# Substitutions in a minibinder against Hfq

The target was the RNA-binding protein Hfq from Bacillota.

Target sequence: MKTTTNLQDVFLNKARKDNTVITIYLINGYQIKGTVKGFDNYTIILDSEGKQQLIYKHAISTIIPVKSINLVNRNTEGE

Starting binder sequence: SIFLNFESEEEYREFIRDVSEESGVSEKEVERIFRENMKRMGLEIQVEPDGTVEMVVDVDELPEDVREAFLRVMRRRHPGFN

Folding the sequences together gives this model.
């Protein structure tokens, strides 16, 4: 009974592993730039200029990495 | 790649319509282009139980007309977007 991770988690995990700078756009129009240090089911820890910021996943509208990330190599275990 | 979260299927459809209008490409073809874009990454557009729609876009792999329209729509929706 394996649960497939959602697209957001797939994206965040790749960004974390690559240590790629991302810009997160929130649904309220605010934006935050930094690198992913970790995340759980509800929150993300972003390191922005040496300060860690907690971001709620439900508040995220868009995530844009400064450098393209390649998602092709992971979790092709669909049915 | 850019991660996008739409709060509802209606917002997703409005996004598709906006890209269609900006590109001159039909809504069906825009959706096909985005689906093929995700398929190349081994991903599918996801509709969550709460009605949100998630997708990922590999901008560099979009046809030029759709890519420019996508970026223009994104700039309109996210002030400060490059």
């Amino acid at each position: 009974m394996k649960t497939t991770t959602n697209l957001q988690d797939v994206f965040l995990n790749k960004a974390r592993k690559d240590n790629t700078v991302i810009t997160i756009y929130l649904i309220n129009g605010y934006q935050i730039k930094g690198t992913v240090k970790g995340f759980d089911n509800y929150t993300i820890i972003l390191d922005s200029e040496g300060k860690q910021q907690l971001i709620y996943k439900h508040a995220i509208s868009t995530i844009i990495p400064v450098k393209s990330i390649n998602l092709v190599n992971r979790n092709t275990e669909g049915e | 790649s850019i991660f996008l979260n739409f709060e509802s299927e209606e917002e997703y459809r409005e996004f598709i319509r906006d890209v269609s209008e900006e590109s001159g490409v039909s809504e069906k073809e825009v959706e096909r282009i985005f689906r093929e874009n995700m398929k190349r990454m081994g991903l599918e557009i996801q509709v969550e139980p709460d009605g949100t729609v998630e997708m990922v876009v590999d901008v560099d792999e979009l046809p030029e007309d759709v890519r420019e329209a996508f970026l223009r729509v994104m700039r309109r929706r996210h002030p400060g977007f490059n």

All structures and outcomes below were computed rather than measured in an assay.

## The surface around target L7

The predicted affinity conferred by E7S+E44Q+E54R roughly equaled that of the starting design, which was retained. On binder strand 3, R54 only grazed target L7 and Q8, whereas E54 had rested against L7. The two loop substitutions removed a faint contact with target I27 and preserved one with L7.

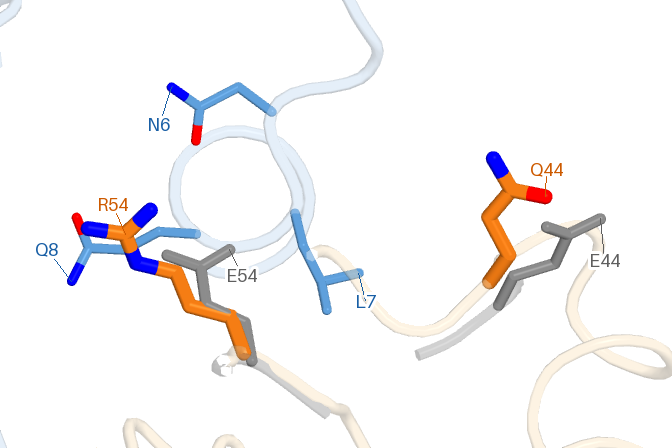
E54R and E44Q near target N6, L7 and Q8, with old side chains gray, new ones orange and target residues blue. The close-ups each come from a single predicted structure, whose polar contacts are dashed; the description keeps to bonds found in a majority of the models.

The M38L+E54Q+D65N candidate's predicted affinity increased, making it the best design so far. Binder Q54 still lay against target L7 and added hydrogen bonds to the backbone of L7 and Q8. Its neutral amide may have suited that backbone better than a carboxylate, although it was not tested alone. In binder helix 2, L38 gave up the methionine's contact with target L7, while position 65 remained off the interface.

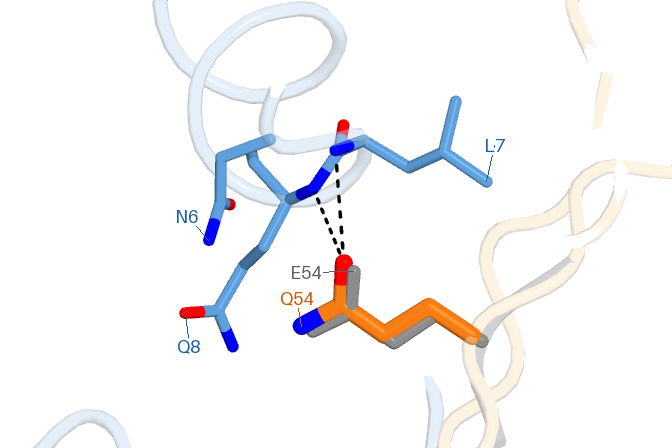
E54Q beside target N6, L7 and Q8.

## Target residues 68–73 and the binder's N terminus

With N5V+M41F+M55Q engineered into it, the binder was predicted to be a looser partner, and the candidate was dropped. Binder V5 kept the strand 1 backbone pairing with target S61, F41 touched target L71 and V72 as methionine had, and position 55 still brushed target L7. Binder S1 lost its backbone hydrogen bond to target S68, but the contacts otherwise explained little.

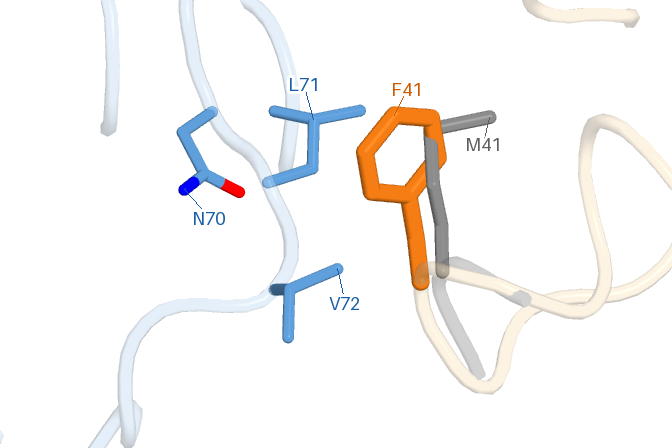
M41F beside target N70, L71 and V72.

The modelled affinity conferred by M41F+L43W matched that of the best design so far, and neither substitution was kept. The large loop residue W43 reached target T5, L7, V10 and N73 and hydrogen-bonded to the L71 backbone. Binder F41 left target L71 and, like G42, formed a backbone bond with target N73. These gains were perhaps offset, since binder Q54 lost its hold on target L7 and S1 its bond to target S68.

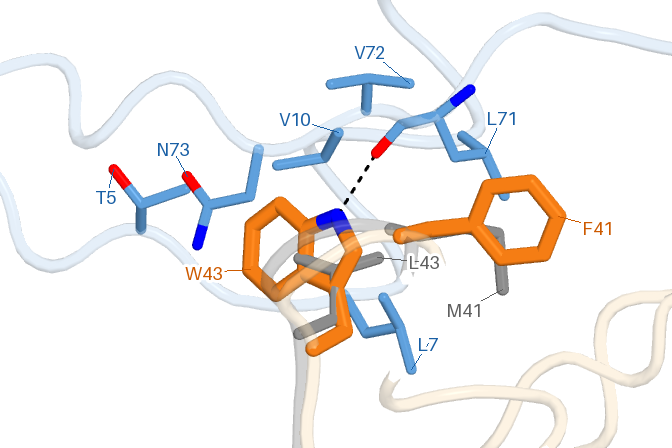
L43W and M41F among target T5, L7, V10, L71, V72 and N73.

The S1F+F81N candidate's predicted affinity decreased. Binder S1 had hydrogen-bonded to target S68 and I69, whereas F1 merely skimmed target F11 and P65. In the binder's C-terminal loop, the smaller, polar N81 abandoned the hydrophobic contact with target I64. Binder M41 and L43 also parted from target L71, and Q54 lost a bond to L7. Either substitution could have caused the decline.

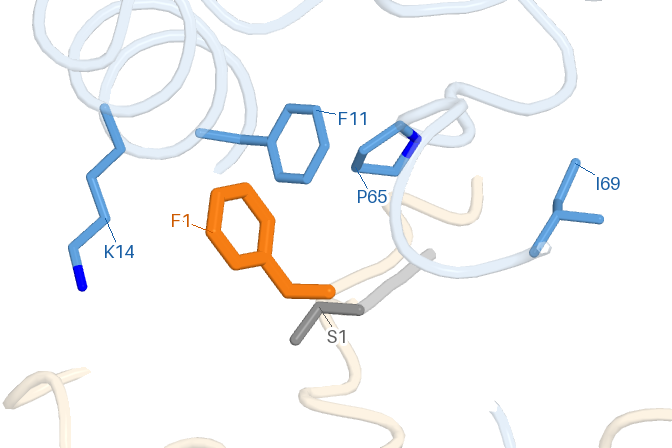
S1F near target F11, K14, P65 and I69.

Introducing S1H+E44D was also predicted to give the target a looser partner. Binder H1 kept the bond to the target I69 backbone and leaned on L71, but the S68 bond disappeared, as did binder L43's contact with target L71. Position 44 remained marginal, so a plausible inference was that a ring suited the N terminus less well than a small serine.

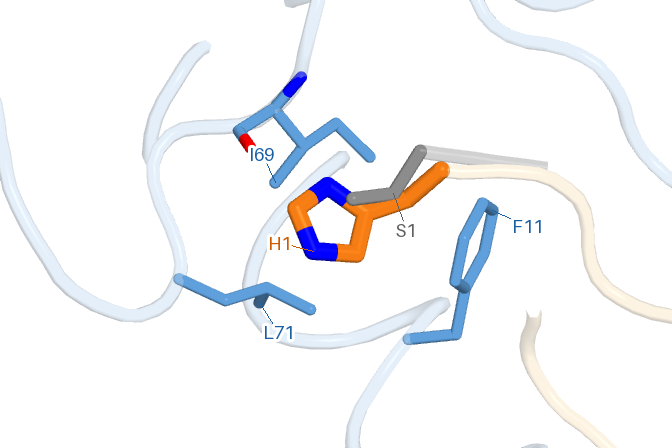
S1H near target F11, I69 and L71.

## Binder strands 2 and 3

The predicted affinity conferred by Q46E+Q54L+V73A exceeded that of the best design so far, and all three were carried forward. On binder strand 2, E46 retained the contacts with target N6 and L7 and the L7 backbone bond, losing only a bond to T5. Binder L54 gave up glutamine's hydrogen bonds and set a nonpolar side chain against target L7, a reasonable chemical match. Binder A73 stayed off the interface, but L38 now reached target L7 and H78 bonded to target S61. No single substitution could be credited.

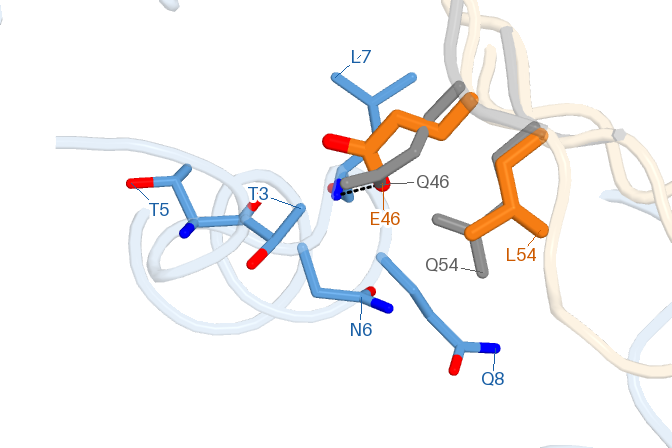
Q46E and Q54L beside target T3, T5, N6, L7 and Q8.

The M41S+L54A+R77Y candidate's computed affinity fell. Binder S41 reached target L71 but no longer V72, and A54 scarcely met target L7, so both truncations reduced hydrophobic coverage. In binder helix 3, R77 had hydrogen-bonded to target S61 and T62, which the more rigid tyrosine only brushed. Binder E46 gained a bond to the target N6 backbone, while N5 lost one to target I60.

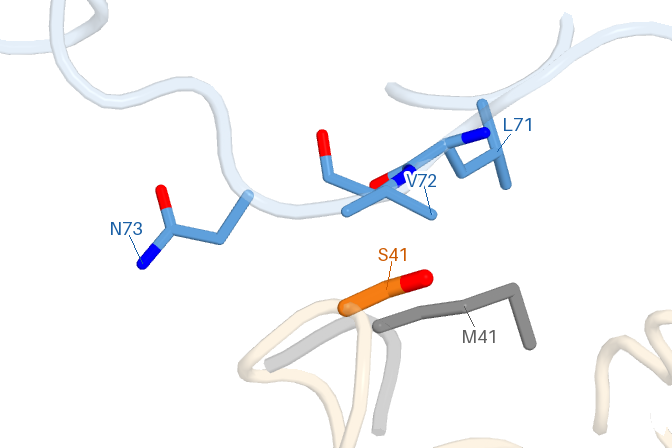
M41S near target L71, V72 and N73.

With S1W+L54W+V56Y, the binder was predicted to be a far looser partner, and no reliable complex was obtained. Binder L54 had covered target L7, V56 had fitted among target L7, F11 and L71, and S1 had bonded to target S68. Three large aromatic side chains may have overcrowded these sites, but there were no trustworthy new contacts to confirm this.

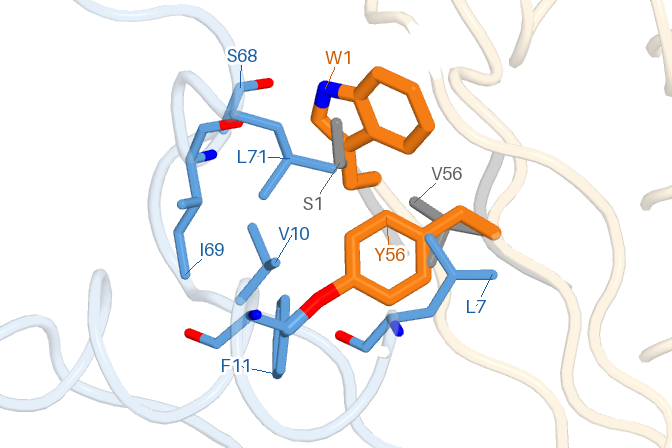
S1W and V56Y with target L7, V10, F11, S68, I69 and L71.

## Binder strand 1 and the flanking helices

The predicted affinity conferred by F3I+M41I+H78W fell far short of that of the best design so far, and the binder's placement was uncertain. Binder F3 had sat among target L7, Q8, F11 and I63 while pairing with the I63 backbone. Binder M41 had covered target L71 and V72, and H78 had touched target Y25 and bonded to S61 and T62. Isoleucine may have underfilled the F3 site, or tryptophan may have disrupted the polar contacts.

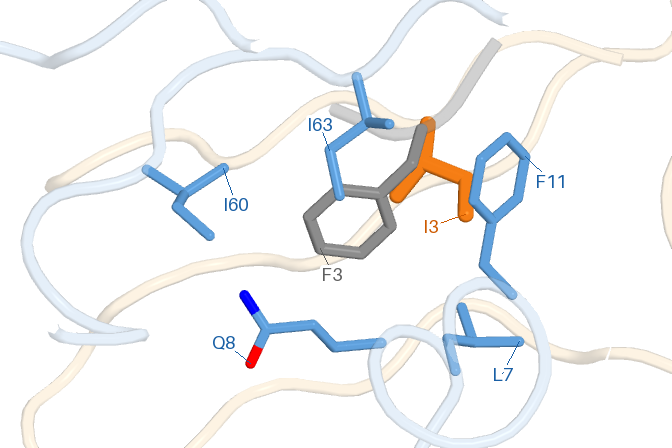
F3I, laid onto the earlier design's pose, with target L7, Q8, F11, I60 and I63.

The F3Y+L43F+E46D candidate's predicted affinity decreased. Binder Y3 kept the strand pairing, hydrogen-bonded to target Q8 and reached I60, but left L7. Binder F43 added contacts with target V10 and N73. The shorter D46 lost target N6 and the L7 backbone bond, and binder N5 lost its bond to target I60. The added aromatic contacts apparently did not make up for these losses.

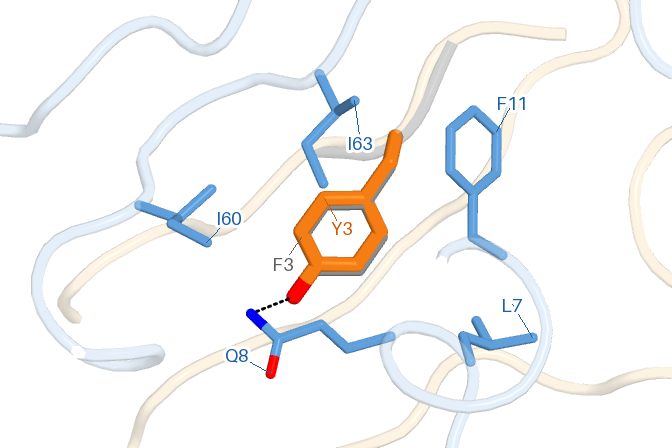
F3Y among target L7, Q8, F11, I60 and I63.

Engineering in E7R+Y12F+N82Q made the binder a tighter predicted partner, and this candidate became the best design so far. Binder R7 lay against target I27, as E7 had in the preceding best design. Positions 12, in helix 1, and 82, at the C terminus, had no lasting contact before or after, and binder F3 lost its contact with target L7. The contacts did not explain the gain.

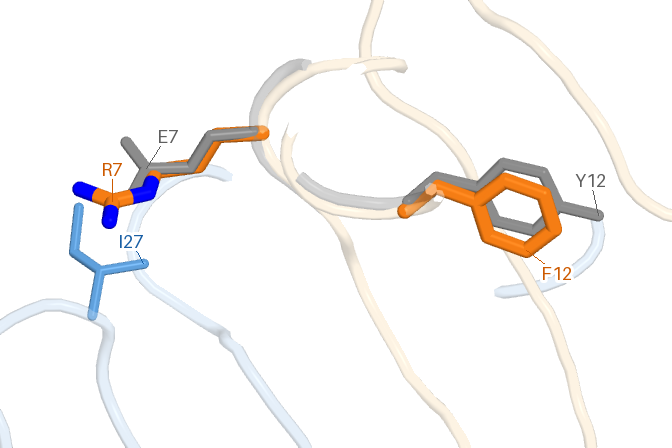
E7R and Y12F, with target I27.

The modelled affinity conferred by L38E+M41Y+E48A trailed that of the best design so far by a wide margin. Binder L38 had rested on target L7, which E38 hardly reached. Binder Y41 kept the contact with target V72, and A48 shed a faint one with target N6. Binder L54 also lost target L7, and S1 its bond to target S68. A charge at position 38 may have unsettled the hydrophobic cluster around target L7.

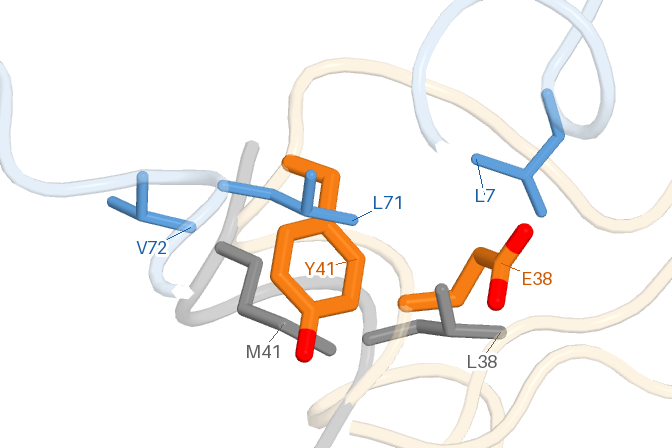
M41Y and L38E near target L7, L71 and V72.

## The L7 patch and the target strand at S61 and T62

The E46S+V56L+M74Q candidate's predicted affinity dropped sharply. Binder S46 lost target N6 and the L7 backbone bond, probably because it was too short, and L56 kept target F11 and L71 but not L7. In binder helix 3, Q74 replaced methionine's nonpolar contact with target T62 with a hydrogen bond, while L4 and H78 lost their contact and bond, respectively, with T62. A few contacts gained elsewhere, including binder F3 with target L7, did not compensate.

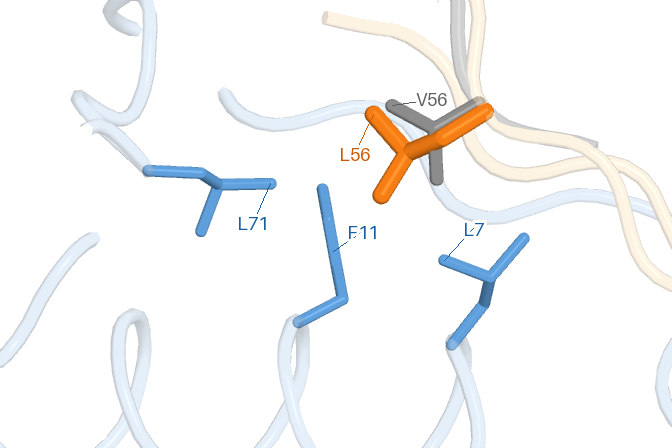
V56L beside target L7, F11 and L71.

With N5P+E46K+M74S, the target was predicted to find the binder a much looser partner, and no dependable binding arrangement emerged. Binder N5 had paired with the target S61 backbone and bonded to I60. Proline lacks a backbone NH and may have broken that pairing. The other substitutions reversed a charge beside the target L7 backbone and shortened a side chain that had touched target T62, so they could also have contributed.

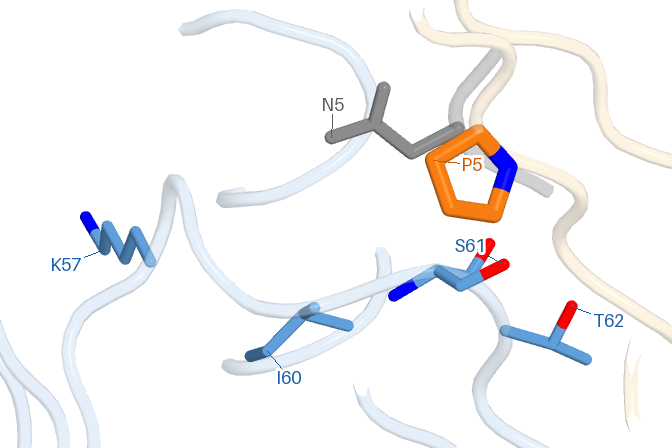
N5P, laid onto the earlier design's pose, with target K57, I60, S61 and T62.

## Binder positions behind the interface

The predicted affinity conferred by E14R+T52S surpassed that of the best design so far, and both were adopted. Neither binder position 14, in helix 1, nor 52, in strand 3, touched the target consistently before or after. An indirect effect on the binder's fold or charge was possible, but the contacts offered no explanation.

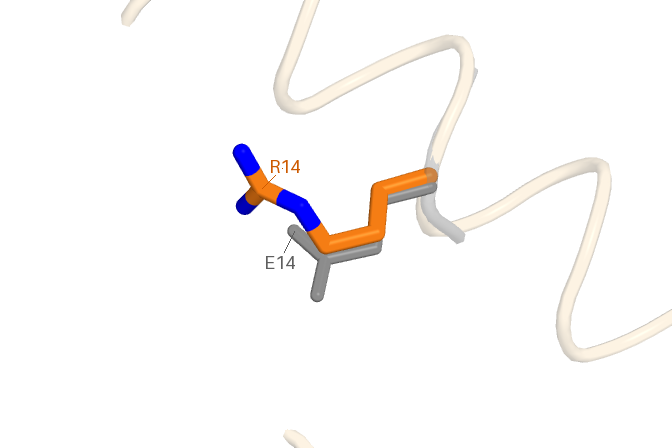
E14R, with no target residue close enough to be drawn.

The S52T+A73V candidate's predicted affinity decreased greatly, although both residues had been present in the starting design. Neither engaged the target, yet binder R77 lost its hydrogen bonds to target S61 and T62. Position 73 lay one helical turn from R77, so the β-branched valine may have shifted helix 3 in this sequence background, though it was not tested alone.

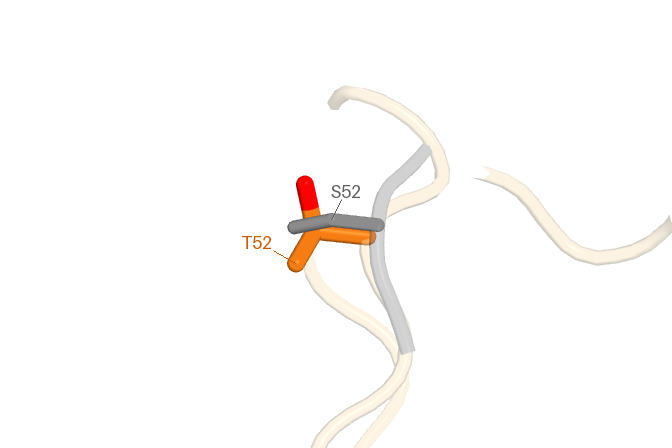
S52T, with no target residue close enough to be drawn.

## What the predictions favored

The best design overall was the E14R+T52S candidate, with a confidently modelled interface and a predicted affinity far above the starting design's. It carried E7R+Y12F+E14R+M38L+Q46E+T52S+E54L+D65N+V73A+N82Q.

Final binder sequence: SIFLNFRSEEEFRRFIRDVSEESGVSEKEVERIFRENLKRMGLEIEVEPDGSVLMVVDVDELPENVREAFLRAMRRRHPGFQ

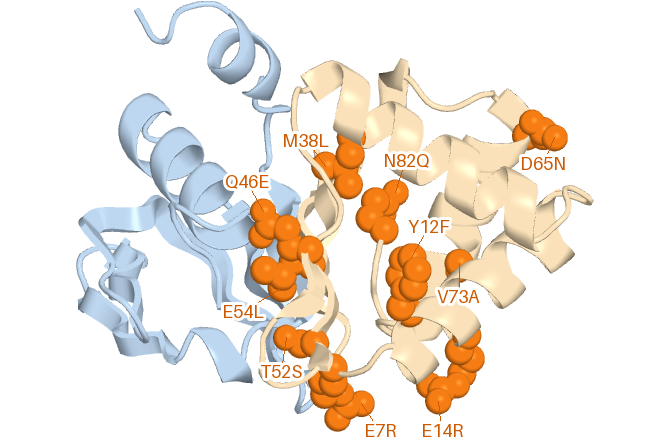
The whole final complex, with the target pale blue, the binder pale orange and side chains that differ from the start as orange spheres.

Because substitutions were made in groups, the preferences at individual positions remained inferences. The predictions favored a binder strand paired with target S61 and I63, with phenylalanine at position 3 against target Q8, F11 and I63, and asparagine at position 5 bonding to target I60. They favored medium-sized hydrophobic side chains, binder L38, M41, L43, L54 and V56, over the patch formed by target L7, F11, L71 and V72.

At the margins, the favored binder residues were a small S1 near target S68 and I69, a glutamate or glutamine at 46 long enough to reach the target L7 backbone, R77 and H78 hydrogen-bonding to target S61 and T62, and F81 against target I64. Small residues at 52 and 73 were preferred behind the interface.

The predictions disfavored combinations that put rings at binder position 1, proline in the pairing strand, a charge at 38, short side chains at 41, 46 or 54, or larger ones at 56. Extra aromatic bulk at 43 added contacts without a predicted gain in affinity.